Side-chain swaps in a minibinder against diaminopimelate epimerase

The target is diaminopimelate epimerase from Actinomycetota.

Target sequence: MRFTKYHGIGNDFIMLADPKDSLQMSGEFVRRLCDRHFGIGGDGVIRVAPGTGAAALLMDYVNSDGSIGEMCGNGIRCLAIFAREEGMSDADEIEVDTRSGIKRVWILEDDRVRVDMGAPIFLPAGIPVRWDGPDALHAKVELQDQVVEAACLSMGNPHAALFVDDLDAVPVGVIGPAIEHHEMFPNKTNVEFVTVESPDRVRMRVWERGAGETLACGTGACAAAVASRLLRDTDGRVVVALPGGELELEWTGGVASAAPVLMTGPVTKSFVGEFDPKEYE

Starting minibinder sequence: MRKIKIEDLQGNKFVFIFNPDGEIEFEVEFKGELSEEFLKELSESFGLSSDIIEKILEKSKRR

Folding the sequences together gives this model.
Amino acid sequence: MRFTKYHGIGNDFIMLADPKDSLQMSGEFVRRLCDRHFGIGGDGVIRVAPGTGAAALLMDYVNSDGSIGEMCGNGIRCLAIFAREEGMSDADEIEVDTRSGIKRVWILEDDRVRVDMGAPIFLPAGIPVRWDGPDALHAKVELQDQVVEAACLSMGNPHAALFVDDLDAVPVGVIGPAIEHHEMFPNKTNVEFVTVESPDRVRMRVWERGAGETLACGTGACAAAVASRLLRDTDGRVVVALPGGELELEWTGGVASAAPVLMTGPVTKSFVGEFDPKEYE
Amino acid sequence: MRKIKIEDLQGNKFVFIFNPDGEIEFEVEFKGELSEEFLKELSESFGLSSDIIEKILEKSKRR
């Protein structure tokens, strides 16, 4: 079976073209395939098939642990370039059927891909976060030995963004899990640590819900950009620098006015290869 | 035993054989220069030892 390895700012995927929609992916097959010692290695597998109905393509994303992936902003950018290379699409604007619904992506002239990440949710019940008020942009999180302020919002998943002075000095492995598991967050949360460098540039580190500190989080970058615009007066278009690379975020909405967050990032093709599927069953 | 066939962006072709005893054998056909970025991504993907990476580099230099 043919595969291609892609990454979006260090988040790497095993890409499988399935133009006949005939390939079945079990959780065990994906776990074995993603294993970095006994498999091909990857953060997940993305099977690309023809879409049904209005969508041109289907994104069948499974995480490296075999759990179902609903959507990934890094993965869908890789899908857009991969589908073009495999002759499954020749359009610059693509609608992709995902487990999180139909997503719109644009292939730009420099092979960057823009993704419609949807509008942020600020209502505390919609995040969810246990906080009184119309929003949780100034939520107080009581930790064992300190109280921190977090800007809480959802991008379809919960985020708590903290503004910090010295990003490199932050004990992410201590503060991150303490906030993730805090009783204020009934479904846990992703935790962003954000430093604003200029009106058009922020840096971040992320403690991802269920994963720990990662190189790249697309929804985390969206949350950081939205929080920075609302609470630090950054521009409607900013660069968010993560350990894995840079993303461009555009958001022109407000708490009372719905607007999508547009995320633009690079796509890197690593290599192509072949494997025997029977070795991974 | 598992076999994985790889082609990099320069057209270099690799066959990796992962033996049940943990030994890794490889064959390579060079068509261009090896990228340091490719070798890093390959090593991170398959968990190749520095020993295997050095052997690949030595074969490249003999070309």

All structures and binding effects here come from computed models of the complex, not from measurements.

The first mutant carries I6L, in the binder's first strand, and its predicted affinity decreases relative to the starting design, which remains the reference. Both isoleucine and leucine rest against target F271, but nearby binder I4 loses touch with target F3. The two side chains are equal in size and branch at different points, so the new shape may disturb how this strand sits.

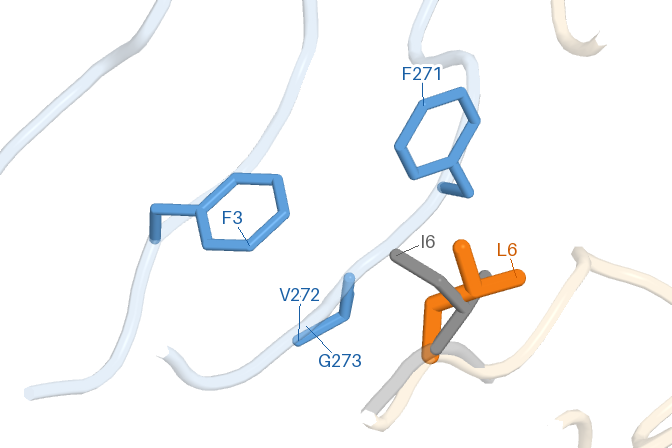
The I6L swap beside target F3, F271, V272 and G273, with the old side chain in gray, the new one in orange and target residues in blue. These views use one predicted model apiece and draw its polar contacts as dashes; the text follows the consensus of the predictions, so the two can differ.

With F18L, in the second strand, computed binding stays about level, and the swap is not kept. The phenylalanine has no consistent partner, whereas leucine meets target F38 and G39, and binder I4 reaches target I40. Binder R2 gains a hydrogen bond to the backbone of target E279, but stops leaning on target F38 and nears the similarly charged target R32. Binder F46 also parts from target F271. The gains and losses plausibly cancel.

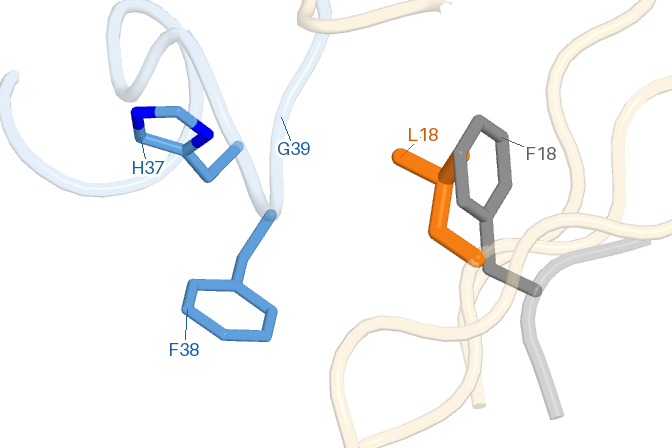
The F18L swap with target H37, F38 and G39.

F38Y, in the binder's first helix, makes a far poorer predicted binder. Tyrosine preserves the ring's contact with target F271 and adds one with target S270, while binder E41 no longer packs against that serine. The only new chemistry is a hydroxyl, which may crowd this spot or be costly to bury.

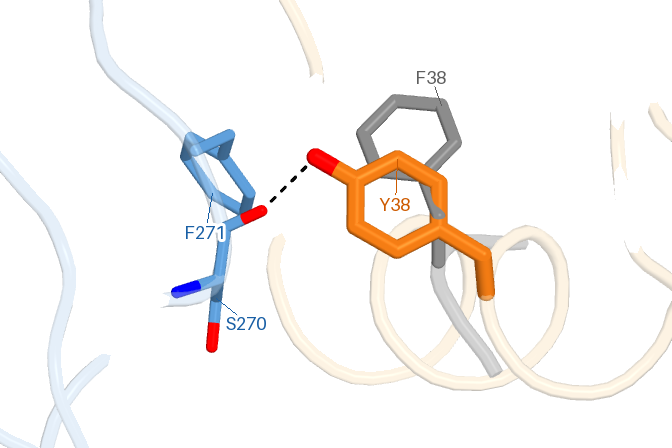
The binder's F38Y swap with target S270 and F271.

When L42T and S45V enter the same helix together, predicted affinity decreases sharply. In the reference, binder L42 only grazes target F271, while binder S45 lies against that ring and hydrogen-bonds to target K5 and the backbone of target I40. The mutant cannot be placed reliably on the target. Valine has no hydroxyl to make those bonds, a likely cost, although the smaller, more polar threonine may contribute too.

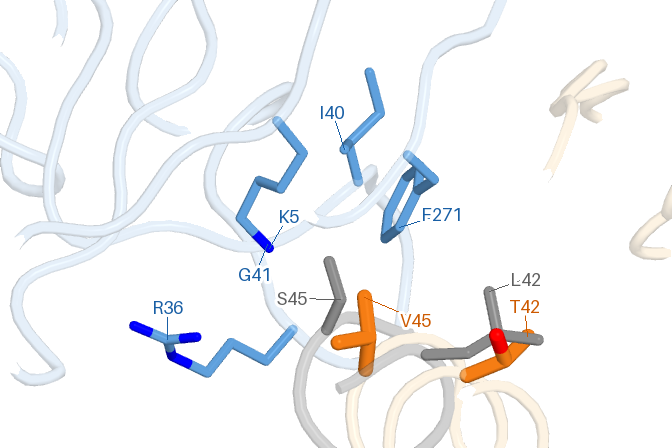
The S45V and L42T swaps with target K5, R36, I40, G41 and F271.

The first-strand swap E7I sends computed binding down. The backbone hydrogen bond with target V272 survives, but isoleucine does not reproduce the glutamate's packing against that valine. A long, flexible side chain may reach it more easily, so added hydrophobicity need not help, even beside a nonpolar partner.

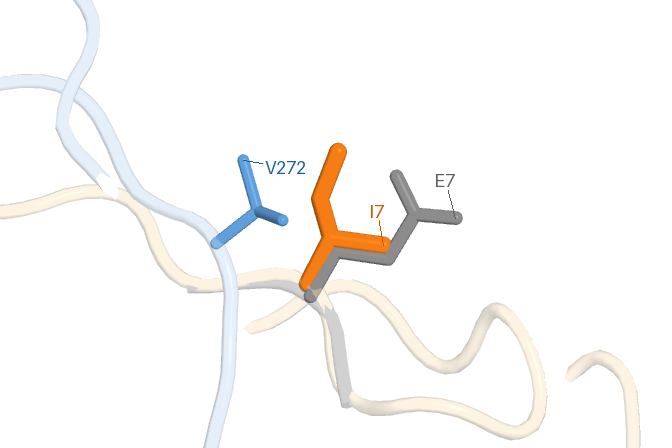
The E7I swap with target V272.

Combining R2Q and S45Q gives a much poorer predicted binder. The original arginine hydrogen-bonds to the backbone of target H37 and F38 and leans on the latter, while the serine bonds to target K5 and I40. The mutant's placement is too uncertain to read new contacts. Glutamine can form hydrogen bonds but may be too long for the serine's niche, though the effects of the two swaps cannot be separated.

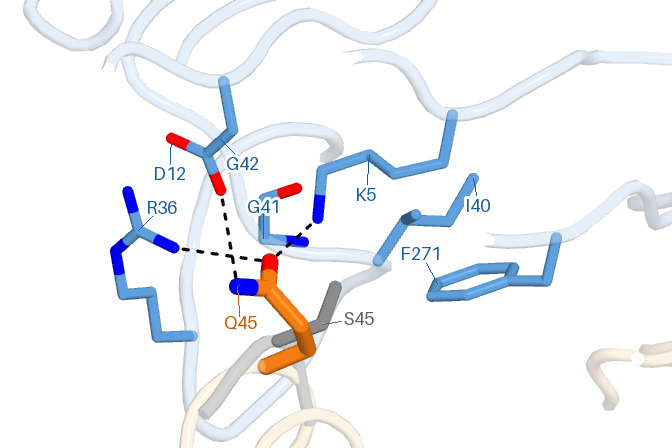
The S45Q swap with target K5, D12, R36, I40, G41, G42 and F271.

For the mutant pairing I6L with D8T, computed binding goes down steeply. Leucine again holds the contact with target F271, threonine loses the aspartate's faint touch on that ring, and binder E41 stops packing against target S270. The drop exceeds that of I6L alone, suggesting that D8T adds harm in this pairing, but such small contact changes hardly explain its size.

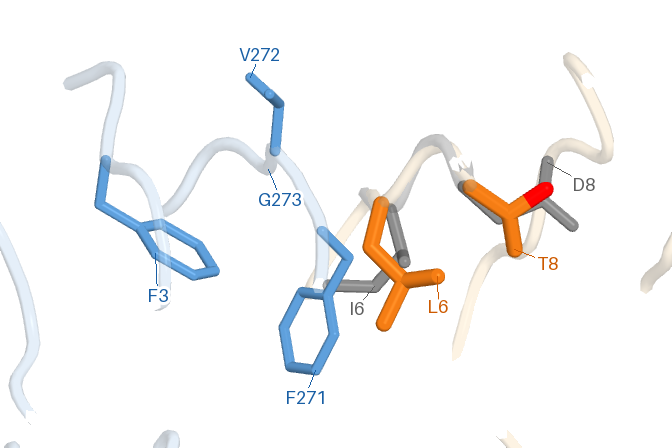
The I6L and D8T swaps with target F3, F271, V272 and G273.

F38Y and F46Y put two tyrosines in the binder's first helix, and predicted affinity decreases greatly. Both original phenylalanines press on target F271, and binder F46 also covers target G39 and I40. No dependable bound arrangement emerges for the mutant. Hydroxyls may suit this nonpolar patch poorly, but F38Y is already very damaging alone, so the part played by F46Y is unknown.

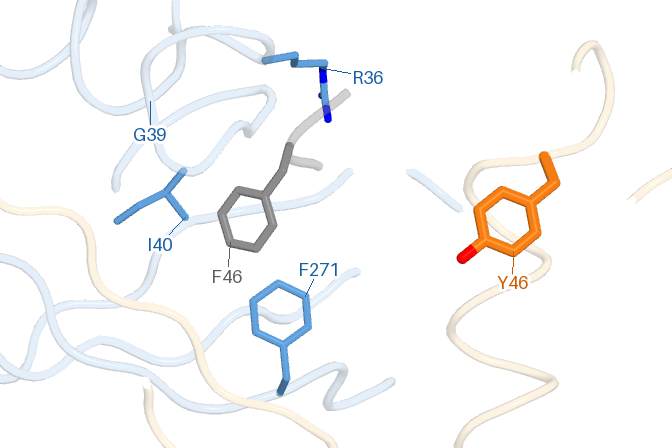
The F46Y swap, with the mutant laid onto the reference pose, beside target R36, G39, I40 and F271.

A mutant with R2G and I6F is about as good a predicted binder as the reference, which stays in place. Glycine gives up the arginine's bonds to target H37 and F38 and merely brushes target E279, while phenylalanine maintains the contact with target F271. Binder F18 now meets target H37 and F38, and binder I4 meets target I40, although binder E41 loses its packing on target S270. New nonpolar contacts may compensate for the missing arginine.

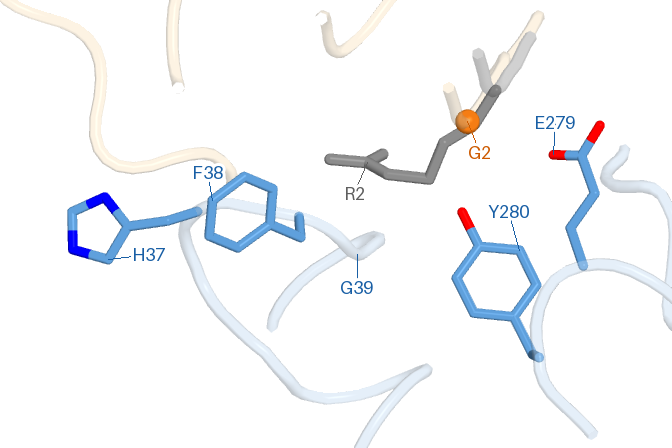
The R2G swap with target H37, F38, G39, E279 and Y280.

Computed binding goes down with L42M, in the first helix. Methionine, like leucine, only skims target F271, and binder I4 gains a contact with target I40. These contacts do not account for the decline.

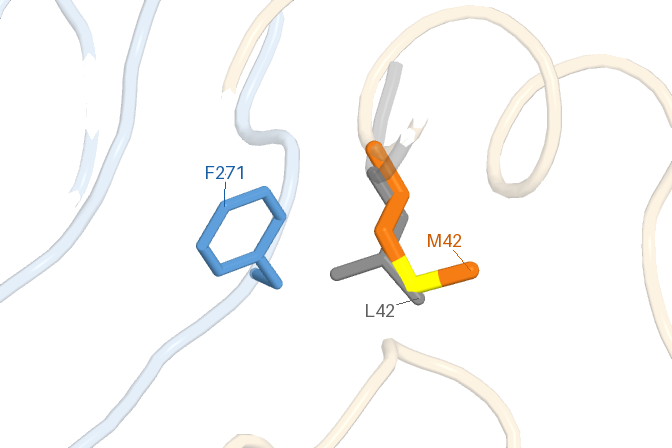
The L42M swap with target F271.

E7R and L9Q together yield a far poorer predicted binder. Arginine retains the backbone bond to target V272, but glutamine, in the loop after the strand, scarcely reaches target K269, where leucine sits snugly. Binder F46 loses target F271, and binder I4 gains target G39. Binder R2 trades its packing on target F38 for a bond to the backbone of target E279 and approaches the positive target R32. Lost packing and charge repulsion could both matter, and neither swap can be blamed alone.

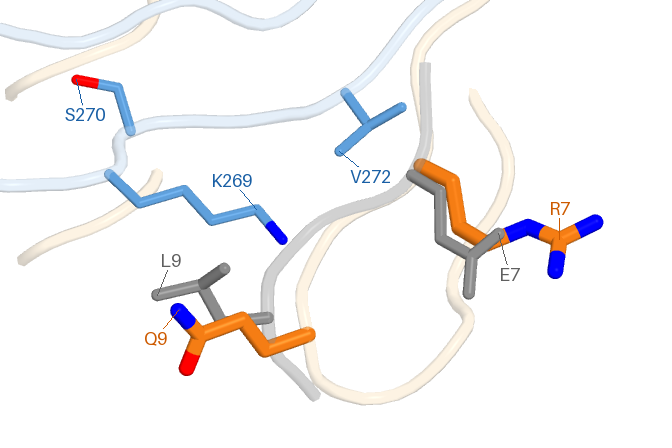
The E7R and L9Q swaps with target K269, S270 and V272.

With N19Y, in the second strand, predicted affinity increases, and this mutant becomes the reference. Neither asparagine nor tyrosine makes a lasting contact with the target. Elsewhere, binder S45 gains a backbone-to-backbone hydrogen bond with target G41, and binder I4 leaves target F3. The benefit appears indirect, perhaps through a small shift in how the helix is seated.

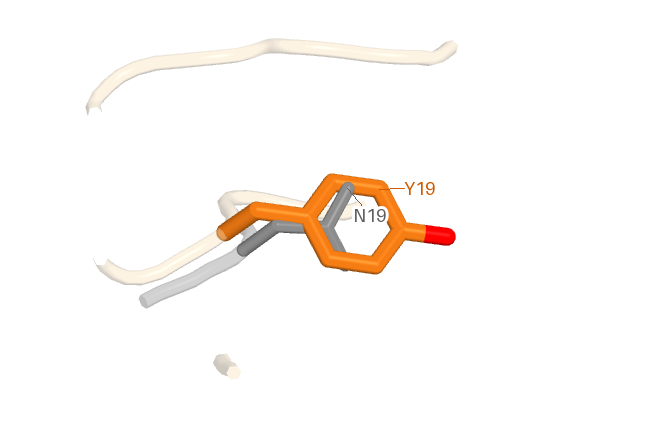
The N19Y swap, with no target residue near enough to be drawn.

Adding E44K and G47A to the N19Y reference makes computed binding go up, and both swaps are carried forward. The glutamate, in the first helix, hardly reaches target R36. Lysine forms a salt bridge with target D12 and a hydrogen bond to the backbone of target G10. It also lies along target R36 and bonds to it through its own backbone, despite their like charges. In the following loop, alanine exchanges the glycine's backbone bond with target R36 for packing against target R36 and H37.

The surroundings adjust as well. Binder I4 regains target F3, binder E41 settles against target H7, and binder R2 packs against target G39 while giving up contacts with target E279 and Y280. Pairing a positive charge with the target's aspartate is an appealing explanation, but the alanine's methyl group may also help, and neither swap is tested alone.

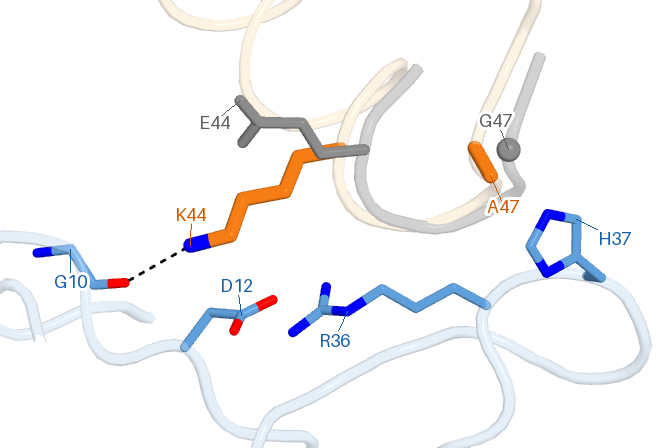
The E44K and G47A swaps with target G10, D12, R36 and H37.

Made on this new reference, I6V with L9P is a poorer predicted binder and is set aside. Valine still meets target F271, while proline replaces the leucine's packing on target K269 with glancing contacts to target K269 and S270. Proline's short reach and rigid backbone may be responsible, as may the smaller valine.

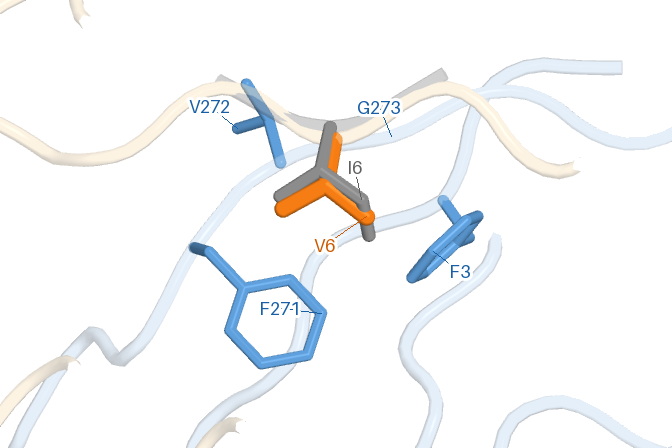
The I6V swap with target F3, F271, V272 and G273.

The best design overall carries N19Y, E44K and G47A. It is a better predicted binder than the starting design, and its interface is modelled with confidence.

Final sequence: MRKIKIEDLQGNKFVFIFYPDGEIEFEVEFKGELSEEFLKELSKSFALSSDIIEKILEKSKRR

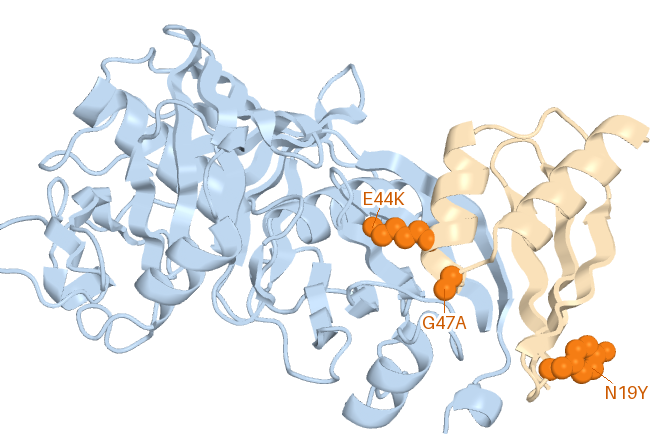
The whole final complex, with the target in pale blue, the binder in pale orange and the side chains changed by N19Y, E44K and G47A as orange spheres.

For this target, the predictions favor a binder that surrounds target F271 with nonpolar side chains, here binder I6, F38, L42 and F46. Alongside them, the backbones of binder K5 and E7 pair with target E274 and V272, flanked by binder I4 on target F3 and binder L9 on target K269. Along the helix and its loop, the favored arrangement has a small hydrogen-bonding serine at binder position 45, a lysine at 44 reaching target D12, and an alanine at 47 against target R36 and H37, the last two supported only as a pair. Tyrosine is favored at binder position 19 despite making no steady contact. Binder R2 bonds to the backbone of target H37 through G39, but appears dispensable when I6F accompanies its removal.

The predictions argue against tyrosine at binder position 38 most strongly among single swaps, and also against leucine at 6, isoleucine at 7 and methionine at 42. On the less direct evidence of paired swaps, they also discourage enlarging binder S45, putting threonine at position 8, or replacing binder L9 with glutamine or proline.